# Reading the interface between a minibinder and Prp

The target is the ribosomal processing cysteine protease Prp from Bacillota: MTNIKIFTDQDGSIVQYEISGHADFDEYGKDILCAAISVLSQTTLIALNKVCGIKEKDIAFSVDDESGYLKVSIPKNLEKNIKDKANVVLETMIVGIEDLAYQYPKYISIKKEEV

The starting design is a 94-residue minibinder: GKKKHRKTPKTLDELADNFVENILEAFGIDDATKKEKQKIKEMIFEVAKDPEILAEFFAALLVGYRERAKNGKKAFKKFLKTLEKLAKRAKAKN

Here is the predicted structure of the unmutated complex.
């Protein structure tokens, strides 16, 4: 099962997302779901830099492809314009993940938590 | 046992390299050249520059992943054509 956690600050802005799952790919369908989540989450990481203008050094990320782990954190003190762009990008990823979770509820769980 | 030798990426460029490999594996593509992989990576960087185009890329990828169950190479070719169109649009907007 792949678990997605979305972390918000007191203002409701997303400041971190974390994806964890270590299911071995023994079935064709499981491979595609893990790949889809990986693409959504990693492209979003790239977009935080390329779309939102957050400097690469200011985006903290940790990756372990073998376990399906990705953690991405952005600064809490972003300028409003950058913060708003980041929220649009992050919500776009969440819409994609929620669509997957709706279609495959036994394999994908997504939760929001306040930090 | 398919992805054992991937390095832990420390830069976005390295992350993007691993990302392209993951896409190819998901579609069952094992014969992409270094040049083709680099082109896909560059198109993804272009798509990532525009939020509307990024959303279309996500939708196209999810469709491609569902279609790969029948024929991965065919689904990948369709996905790649869509990615090319999206990258062109993103480049034209910037």
């Amino acid at each position: 099962m792949t678990n997605i956690k979305i972390f918000t600050d007191q203002d409701g802005s997303i400041v971190q997302y974390e994806i964890s799952g270590h299911a071995d790919f023994d079935e064709y369908g499981k491979d595609i779901l893990c790949a889809a989540i990986s693409v959504l989450s990693q492209t979003t990481l790239i977009a935080l830099n390329k779309v939102c203008g957050i400097k690469e050094k200011d985006i903290a990320f940790s990756v372990d492809d073998e376990s399906g782990y990705l953690k991405v954190s952005i600064p809490k003190n972003l300028e409003k314009n950058i913060k708003d762009k980041a929220n649009v990008v992050l919500e776009t990823m969440i819409v994609g993940i929620e669509d997957l979770a709706y279609q495959y509820p036994k394999y994908i769980s997504i939760k929001k938590e306040e930090v | 046992g398919k992805k054992k030798h991937r390095k832990t990426p420390k830069t976005l460029d390295e992350l993007a390299d691993n990302f392209v490999e993951n896409i190819l594996e998901a579609f069952g593509i094992d014969d992409a050249t270094k040049k083709e992989k680099q082109k896909i990576k560059e198109m993804i960087f272009e798509v990532a520059k525009d939020p509307e185009i990024l959303a279309e890329f996500f939708a196209a990828l999810l469709v491609g992943y569902r279609e790969r169950a029948k024929n991965g190479k065919k689904a990948f070719k369709k996905f790649l054509k869509t990615l090319e169109k999206l990258a062109k649009r993103a480049k034209a907007k910037n």

The site on Prp is mostly helical, with a nonpolar stretch around Ala36, Val39 and Leu40, polar Gln42 and Thr43, and acidic Glu56, Asp65 and Asp99. Three binder helices face it. Every structure and binding outcome here is computed rather than measured.

Each mutant is compared with the incumbent, the best design so far. Replacements are always in the binder, and carry forward only when their mutant becomes the incumbent.

## Along the first and third helices

The first mutant has serine in place of Ala55 and aspartate in place of Ala69, which graze Prp's Thr92 and Tyr28, respectively. The pair has a neutral influence on predicted binding. Both new residues stay at the margin, which probably explains the tolerance.

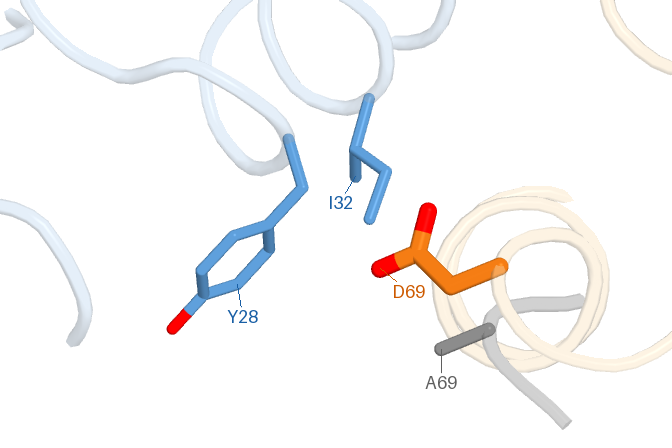
Aspartate (orange) in place of Ala69 (gray), with Prp's Tyr28 and Ile32 in blue. The close-ups each come from a single predicted structure, whose polar contacts are dashed; the text counts only contacts that most of the models share.

Next, serine in place of Ala55 comes with serine in place of Leu15, which rests against Prp's Gln42 and Leu45. What this does to predicted binding is weaken it. No reliable pose emerges. Since Ser55 is tolerated in the previous mutant, losing leucine's nonpolar bulk is the likelier cause.

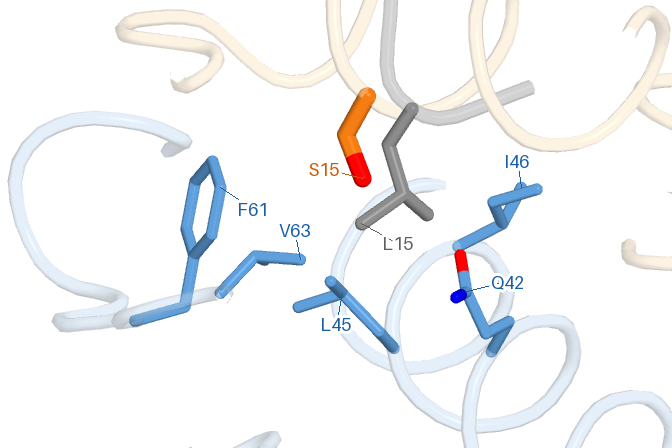
Serine in place of Leu15, near Prp's Gln42 and Leu45.

Tyrosine in place of Phe58 and phenylalanine in place of Leu62 alter residues that meet Prp's Leu40 and Thr43, and its Leu100, respectively. The pair seems inconsequential for modelled binding. Tyr58 hydrogen-bonds to the target's Thr44 and Leu40 backbone, and Phe62 reaches its Ala36, but contacts lost elsewhere may offset these gains.

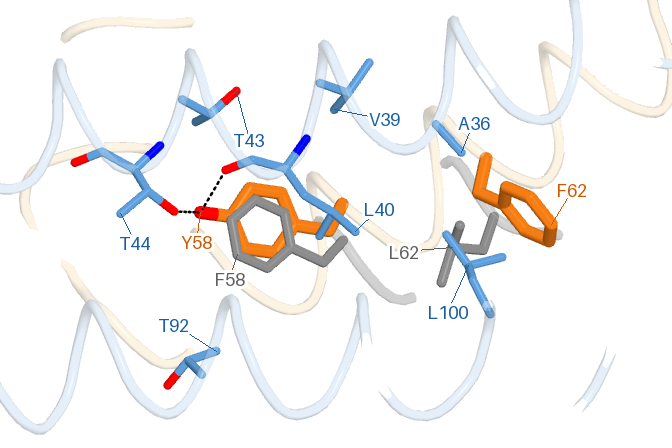
Tyrosine in place of Phe58 and phenylalanine in place of Leu62, with Prp's Leu40, Thr44 and Leu100.

Glutamate in place of Lys4, which has no lasting contact, accompanies asparagine in place of Leu12, which lies against Prp's Leu45, Asn49 and Glu56. With these, the binder is expected to bind less avidly. Its placement becomes uncertain, plausibly because a polar amide cannot reproduce leucine's packing.

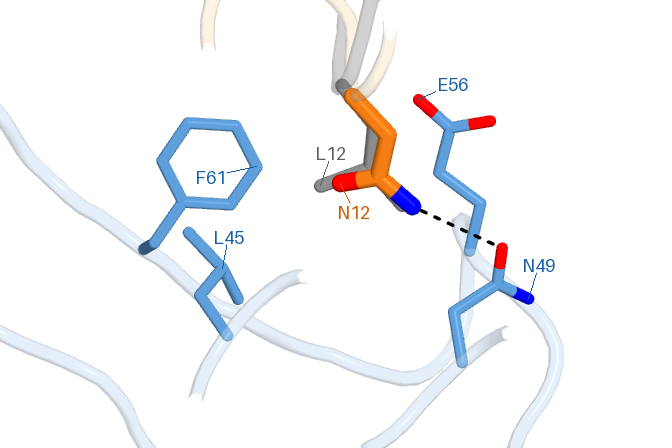
Asparagine in place of Leu12, beside Prp's Leu45, Asn49 and Glu56.

Another mutant puts histidine in place of Asn18, which brushes Prp's Asp65, and phenylalanine in place of Tyr65, which covers Prp's Ile32, Ala35 and Ala36. The effect on computed binding is neutral. His18 hydrogen-bonds to that aspartate, while Phe65 keeps tyrosine's partners and adds the target's Val39, suggesting the hydroxyl is dispensable.

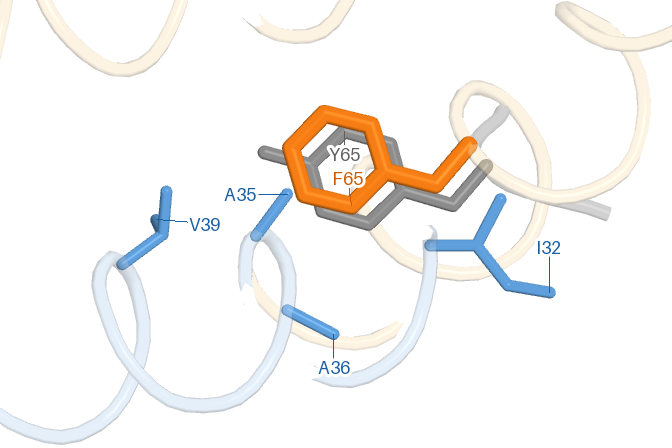
Phenylalanine in place of Tyr65, with Prp's Ile32, Ala35, Ala36 and Val39.

Glutamine in place of Asn22 and tryptophan in place of Ala69 change light contacts, the former with Prp's Ser38, Gln42 and Asp65, the latter with its Tyr28. They leave predicted binding about as it is. Gln22 hydrogen-bonds to the target's Gln42 and Trp69 leans on its Tyr28, but the binder's Ile23 and Arg68 lose contacts, perhaps cancelling the benefit.

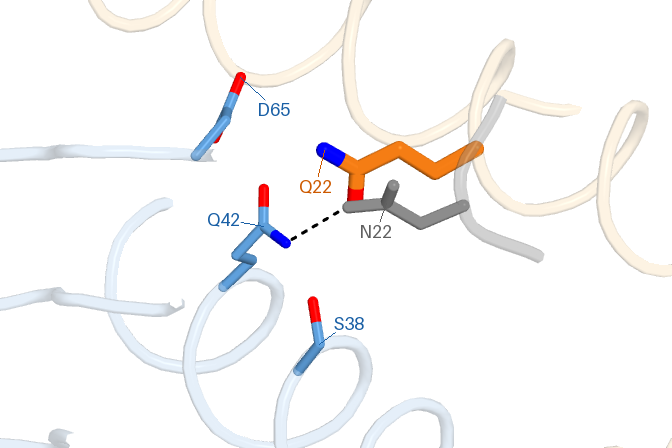
Glutamine in place of Asn22, near Prp's Ser38, Gln42 and Asp65.

## The nonpolar center and its flanks

Now come leucine in place of Phe45, which presses on Prp's Ile46 and Lys50, and phenylalanine in place of Leu61, which meets Prp's Val39. The pair seems favorable to predicted binding, and this mutant becomes the incumbent. The new leucine only skims its neighbors, while the new ring spans the target's Ala36 and Val39. Fuller coverage of these small nonpolar residues is a plausible reason, though neither replacement is tested alone.

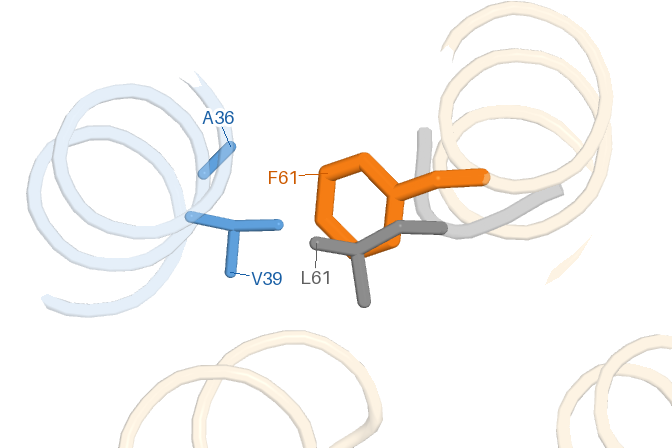
Phenylalanine in place of Leu61, with Prp's Ala36 and Val39.

Glycine in place of Leu12, now against Prp's Asn49 and Glu56, is paired with valine in place of Ala16, which grazes Prp's Ile46. With both, the modelled binder may well bind far less avidly. It finds no dependable pose. Glycine removes the side chain and can loosen a helix, although crowding by valine could contribute.

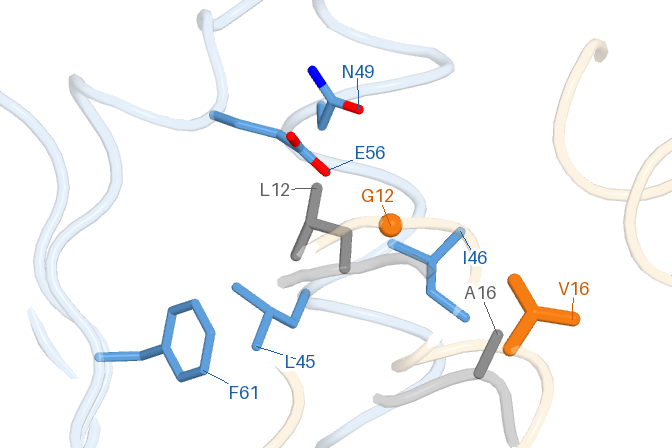
Glycine in place of Leu12 and valine in place of Ala16, near Prp's Ile46, Asn49 and Glu56.

The next mutant has phenylalanine in place of Asn18, a hydrogen-bond partner of Prp's Gln42, and isoleucine in place of Arg66, which forms a salt bridge with Prp's Asp99 and a hydrogen bond with its Gln103. The combination strongly disfavors predicted binding. The pose is unresolved, possibly because neither new side chain can make those polar interactions.

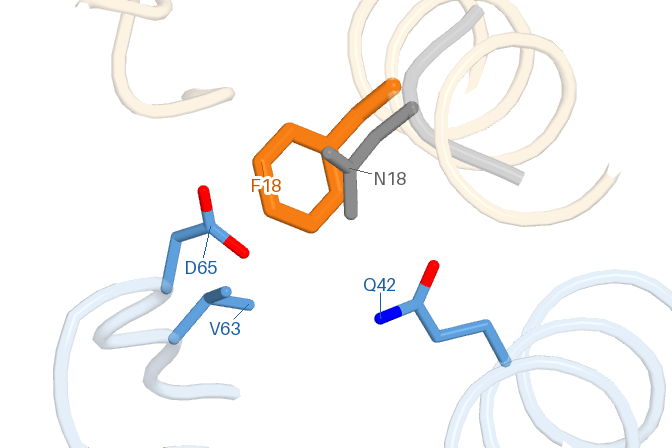
Phenylalanine in place of Asn18, beside Prp's Gln42, Val63 and Asp65.

Threonine goes in place of Leu54, which lightly touches Prp's Thr43, Ala47 and Val89, and leucine in place of Phe58, which nestles among its Leu40, Thr43, Thr92 and Met93. What they do to computed binding is weaken it. No trustworthy arrangement results. Leucine may underfill the ring's space, but threonine could share the blame.

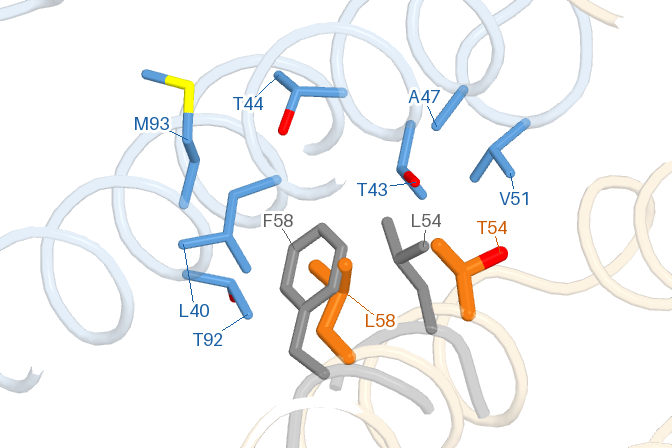
Leucine in place of Phe58 and threonine in place of Leu54, with Prp's Leu40, Thr43 and Met93.

Arginine in place of Asp50, which brushes Prp's Val51, joins leucine in place of Tyr65, now against Prp's Ile32, Leu33, Ala36, Leu100 and Tyr104. Together they appear inconsequential for predicted binding. Arg50 finds no stable partner, and Leu65 covers the target's Ile32, Ala35 and Ala36, apparently enough without a ring.

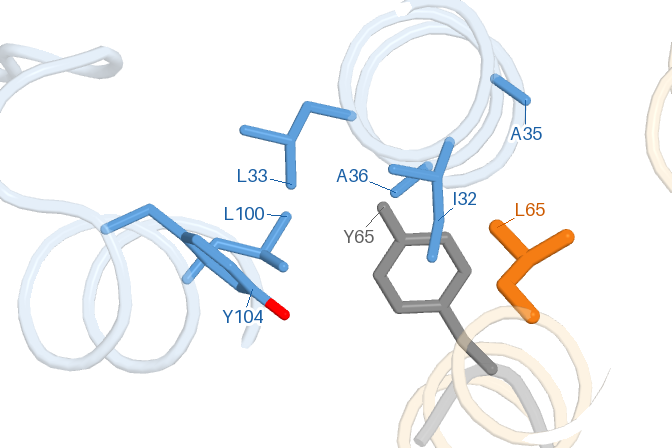
Leucine in place of Tyr65, among Prp's Ile32, Ala36, Leu100 and Tyr104.

Leucine in place of Arg66 changes only the partner of Prp's Asp99 and Gln103. With it, the binder is predicted to bind far less avidly. No convincing pose remains, suggesting that this polar patch needs arginine's charge and hydrogen bonding. The same loss could account for the earlier isoleucine mutant.

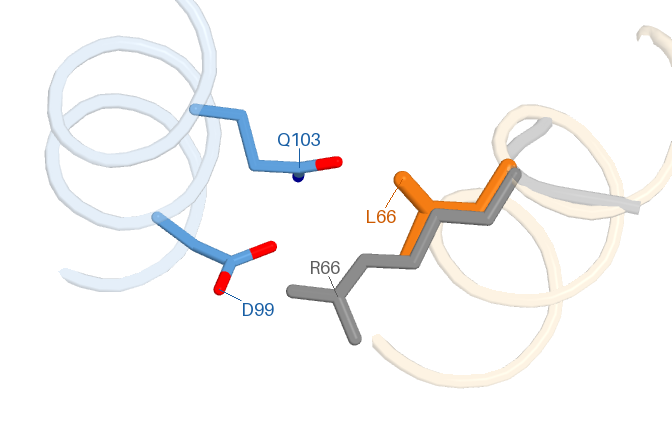
Leucine in place of Arg66, laid onto the incumbent's pose beside Prp's Asp99 and Gln103.

## The N-terminal loop and the helical face

Serine in place of Gly1 alters a residue whose backbone hydrogen-bonds to Prp's His22. Its influence on modelled binding is neutral. Ser1 makes no persistent contact, so that terminal bond probably matters little.

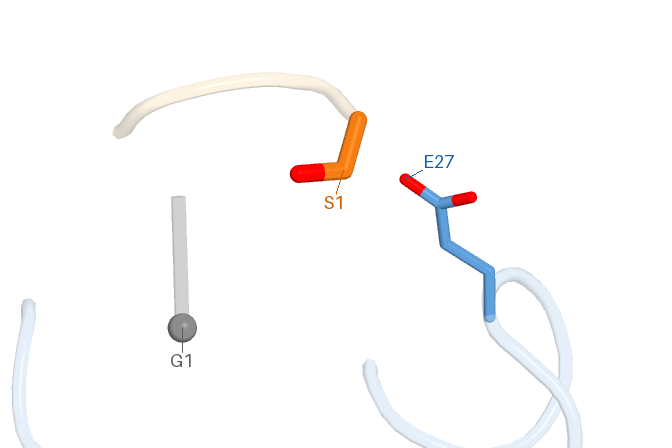
Serine in place of Gly1, with the old binder laid onto the new pose near Prp's Glu27.

Asparagine in place of Thr11 and arginine in place of the binder's Leu45 change glancing contacts, the former with Prp's Glu56 and Phe61, the latter with its Ile46 and Lys50. Their predicted effect is to weaken binding. The pose is uncertain, and such light contacts explain little, though arginine might repel the target's Lys50.

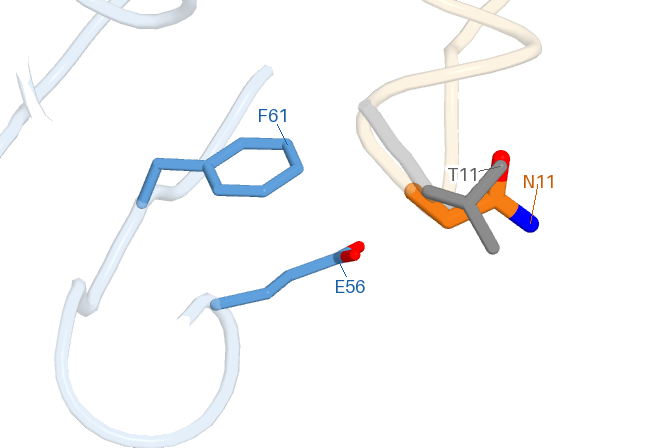
Asparagine in place of Thr11, near Prp's Glu56 and Phe61.

Methionine in place of Pro9, which sits on Prp's Val63, comes with valine in place of Ala26, which skims Prp's Ile32, Ala35 and Ala36. The pair seems highly favorable to computed binding, and both enter the incumbent. Met9 reaches the target's Phe61, and Val26 settles against both alanines. Added nonpolar contact likely helps, but the credit cannot be divided.

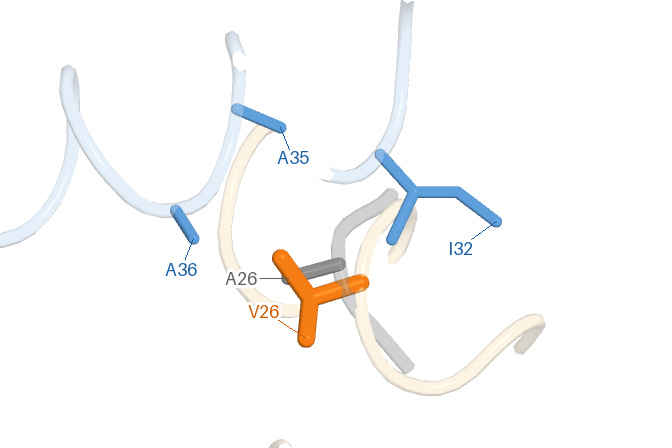
Valine in place of Ala26, with Prp's Ile32, Ala35 and Ala36.

Phenylalanine in place of Asn22, now against Prp's Ala35, accompanies glutamine in place of Phe58, still among Prp's Leu40, Thr43, Thr92 and Met93. With these, the binder is expected to bind much less avidly. Phe22 meets the target's Ala35 and Ser38. Gln58 keeps Prp's Leu40 and hydrogen-bonds to its Thr43, but loses the other two partners. Since tyrosine is tolerated here and the leucine mutant also suffers, the missing ring is a reasonable suspect.

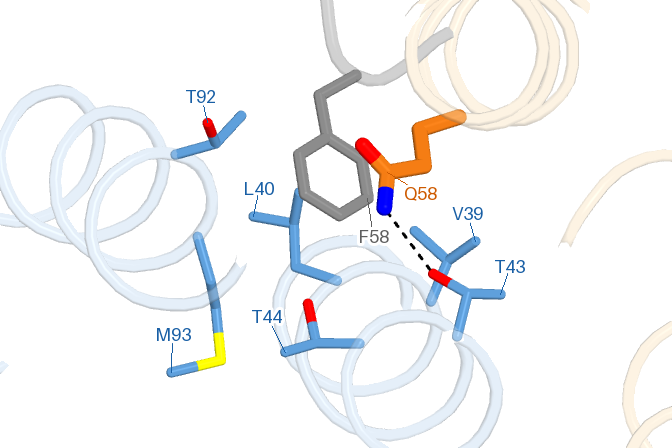
Glutamine in place of Phe58, among Prp's Leu40, Thr43, Thr92 and Met93.

Threonine in place of Phe19 changes a residue lying on Prp's Val39 and Thr43. This single replacement strongly favors predicted binding and joins the incumbent. Thr19 keeps the valine contact and hydrogen-bonds to the target's Gln42, while the binder's Asn18 gains a hydrogen bond to Prp's Asp65. A small polar side chain may suit this partly polar surface better than a ring.

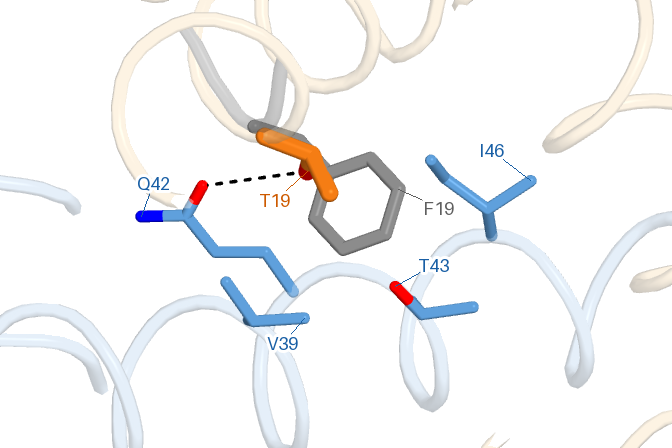
Threonine in place of Phe19, with Prp's Val39, Gln42 and Thr43.

## What Prp wants from a binder

The best design carries Met9, Thr19, Val26, Leu45 and Phe61, and ranks far above the start in predicted binding: GKKKHRKTMKTLDELADNTVENILEVFGIDDATKKEKQKIKEMILEVAKDPEILAEFFAAFLVGYRERAKNGKKAFKKFLKTLEKLAKRAKAKN

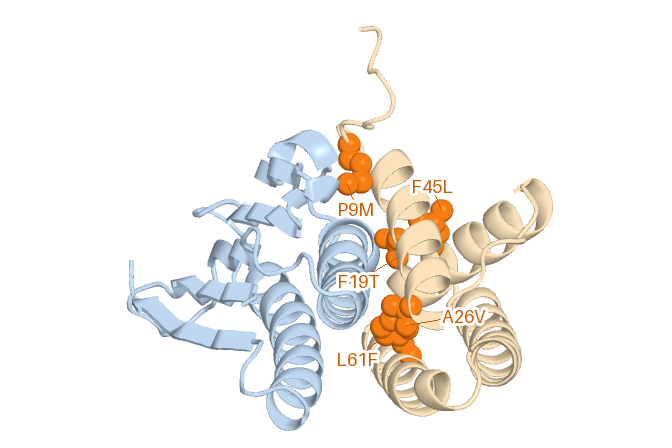
The final complex, with Prp pale blue, the binder pale orange and side chains that differ from the start as orange spheres.

The predictions favor nonpolar packing combined with well-placed polar groups. The clearest preferences are for a small hydrogen-bonding threonine at binder position 19, beside Prp's Gln42, and a positive arginine at 66, opposite Prp's Asp99.

Paired replacements suggest keeping leucines at binder positions 12 and 15 and an aromatic ring at 58. They also favor the binder's Phe61 and Val26 over the target's small nonpolar residues, alongside their companion replacements, Leu45 and Met9. Binder position 65 accepts tyrosine, phenylalanine or leucine.

The predictions argue against a nonpolar residue at 66 and, less directly, against tiny or polar residues at 12 and 15, losing the ring at 58, or arginine at 45. An extra hydrogen bond alone is no promise of stronger predicted binding, especially when packing is lost along the way.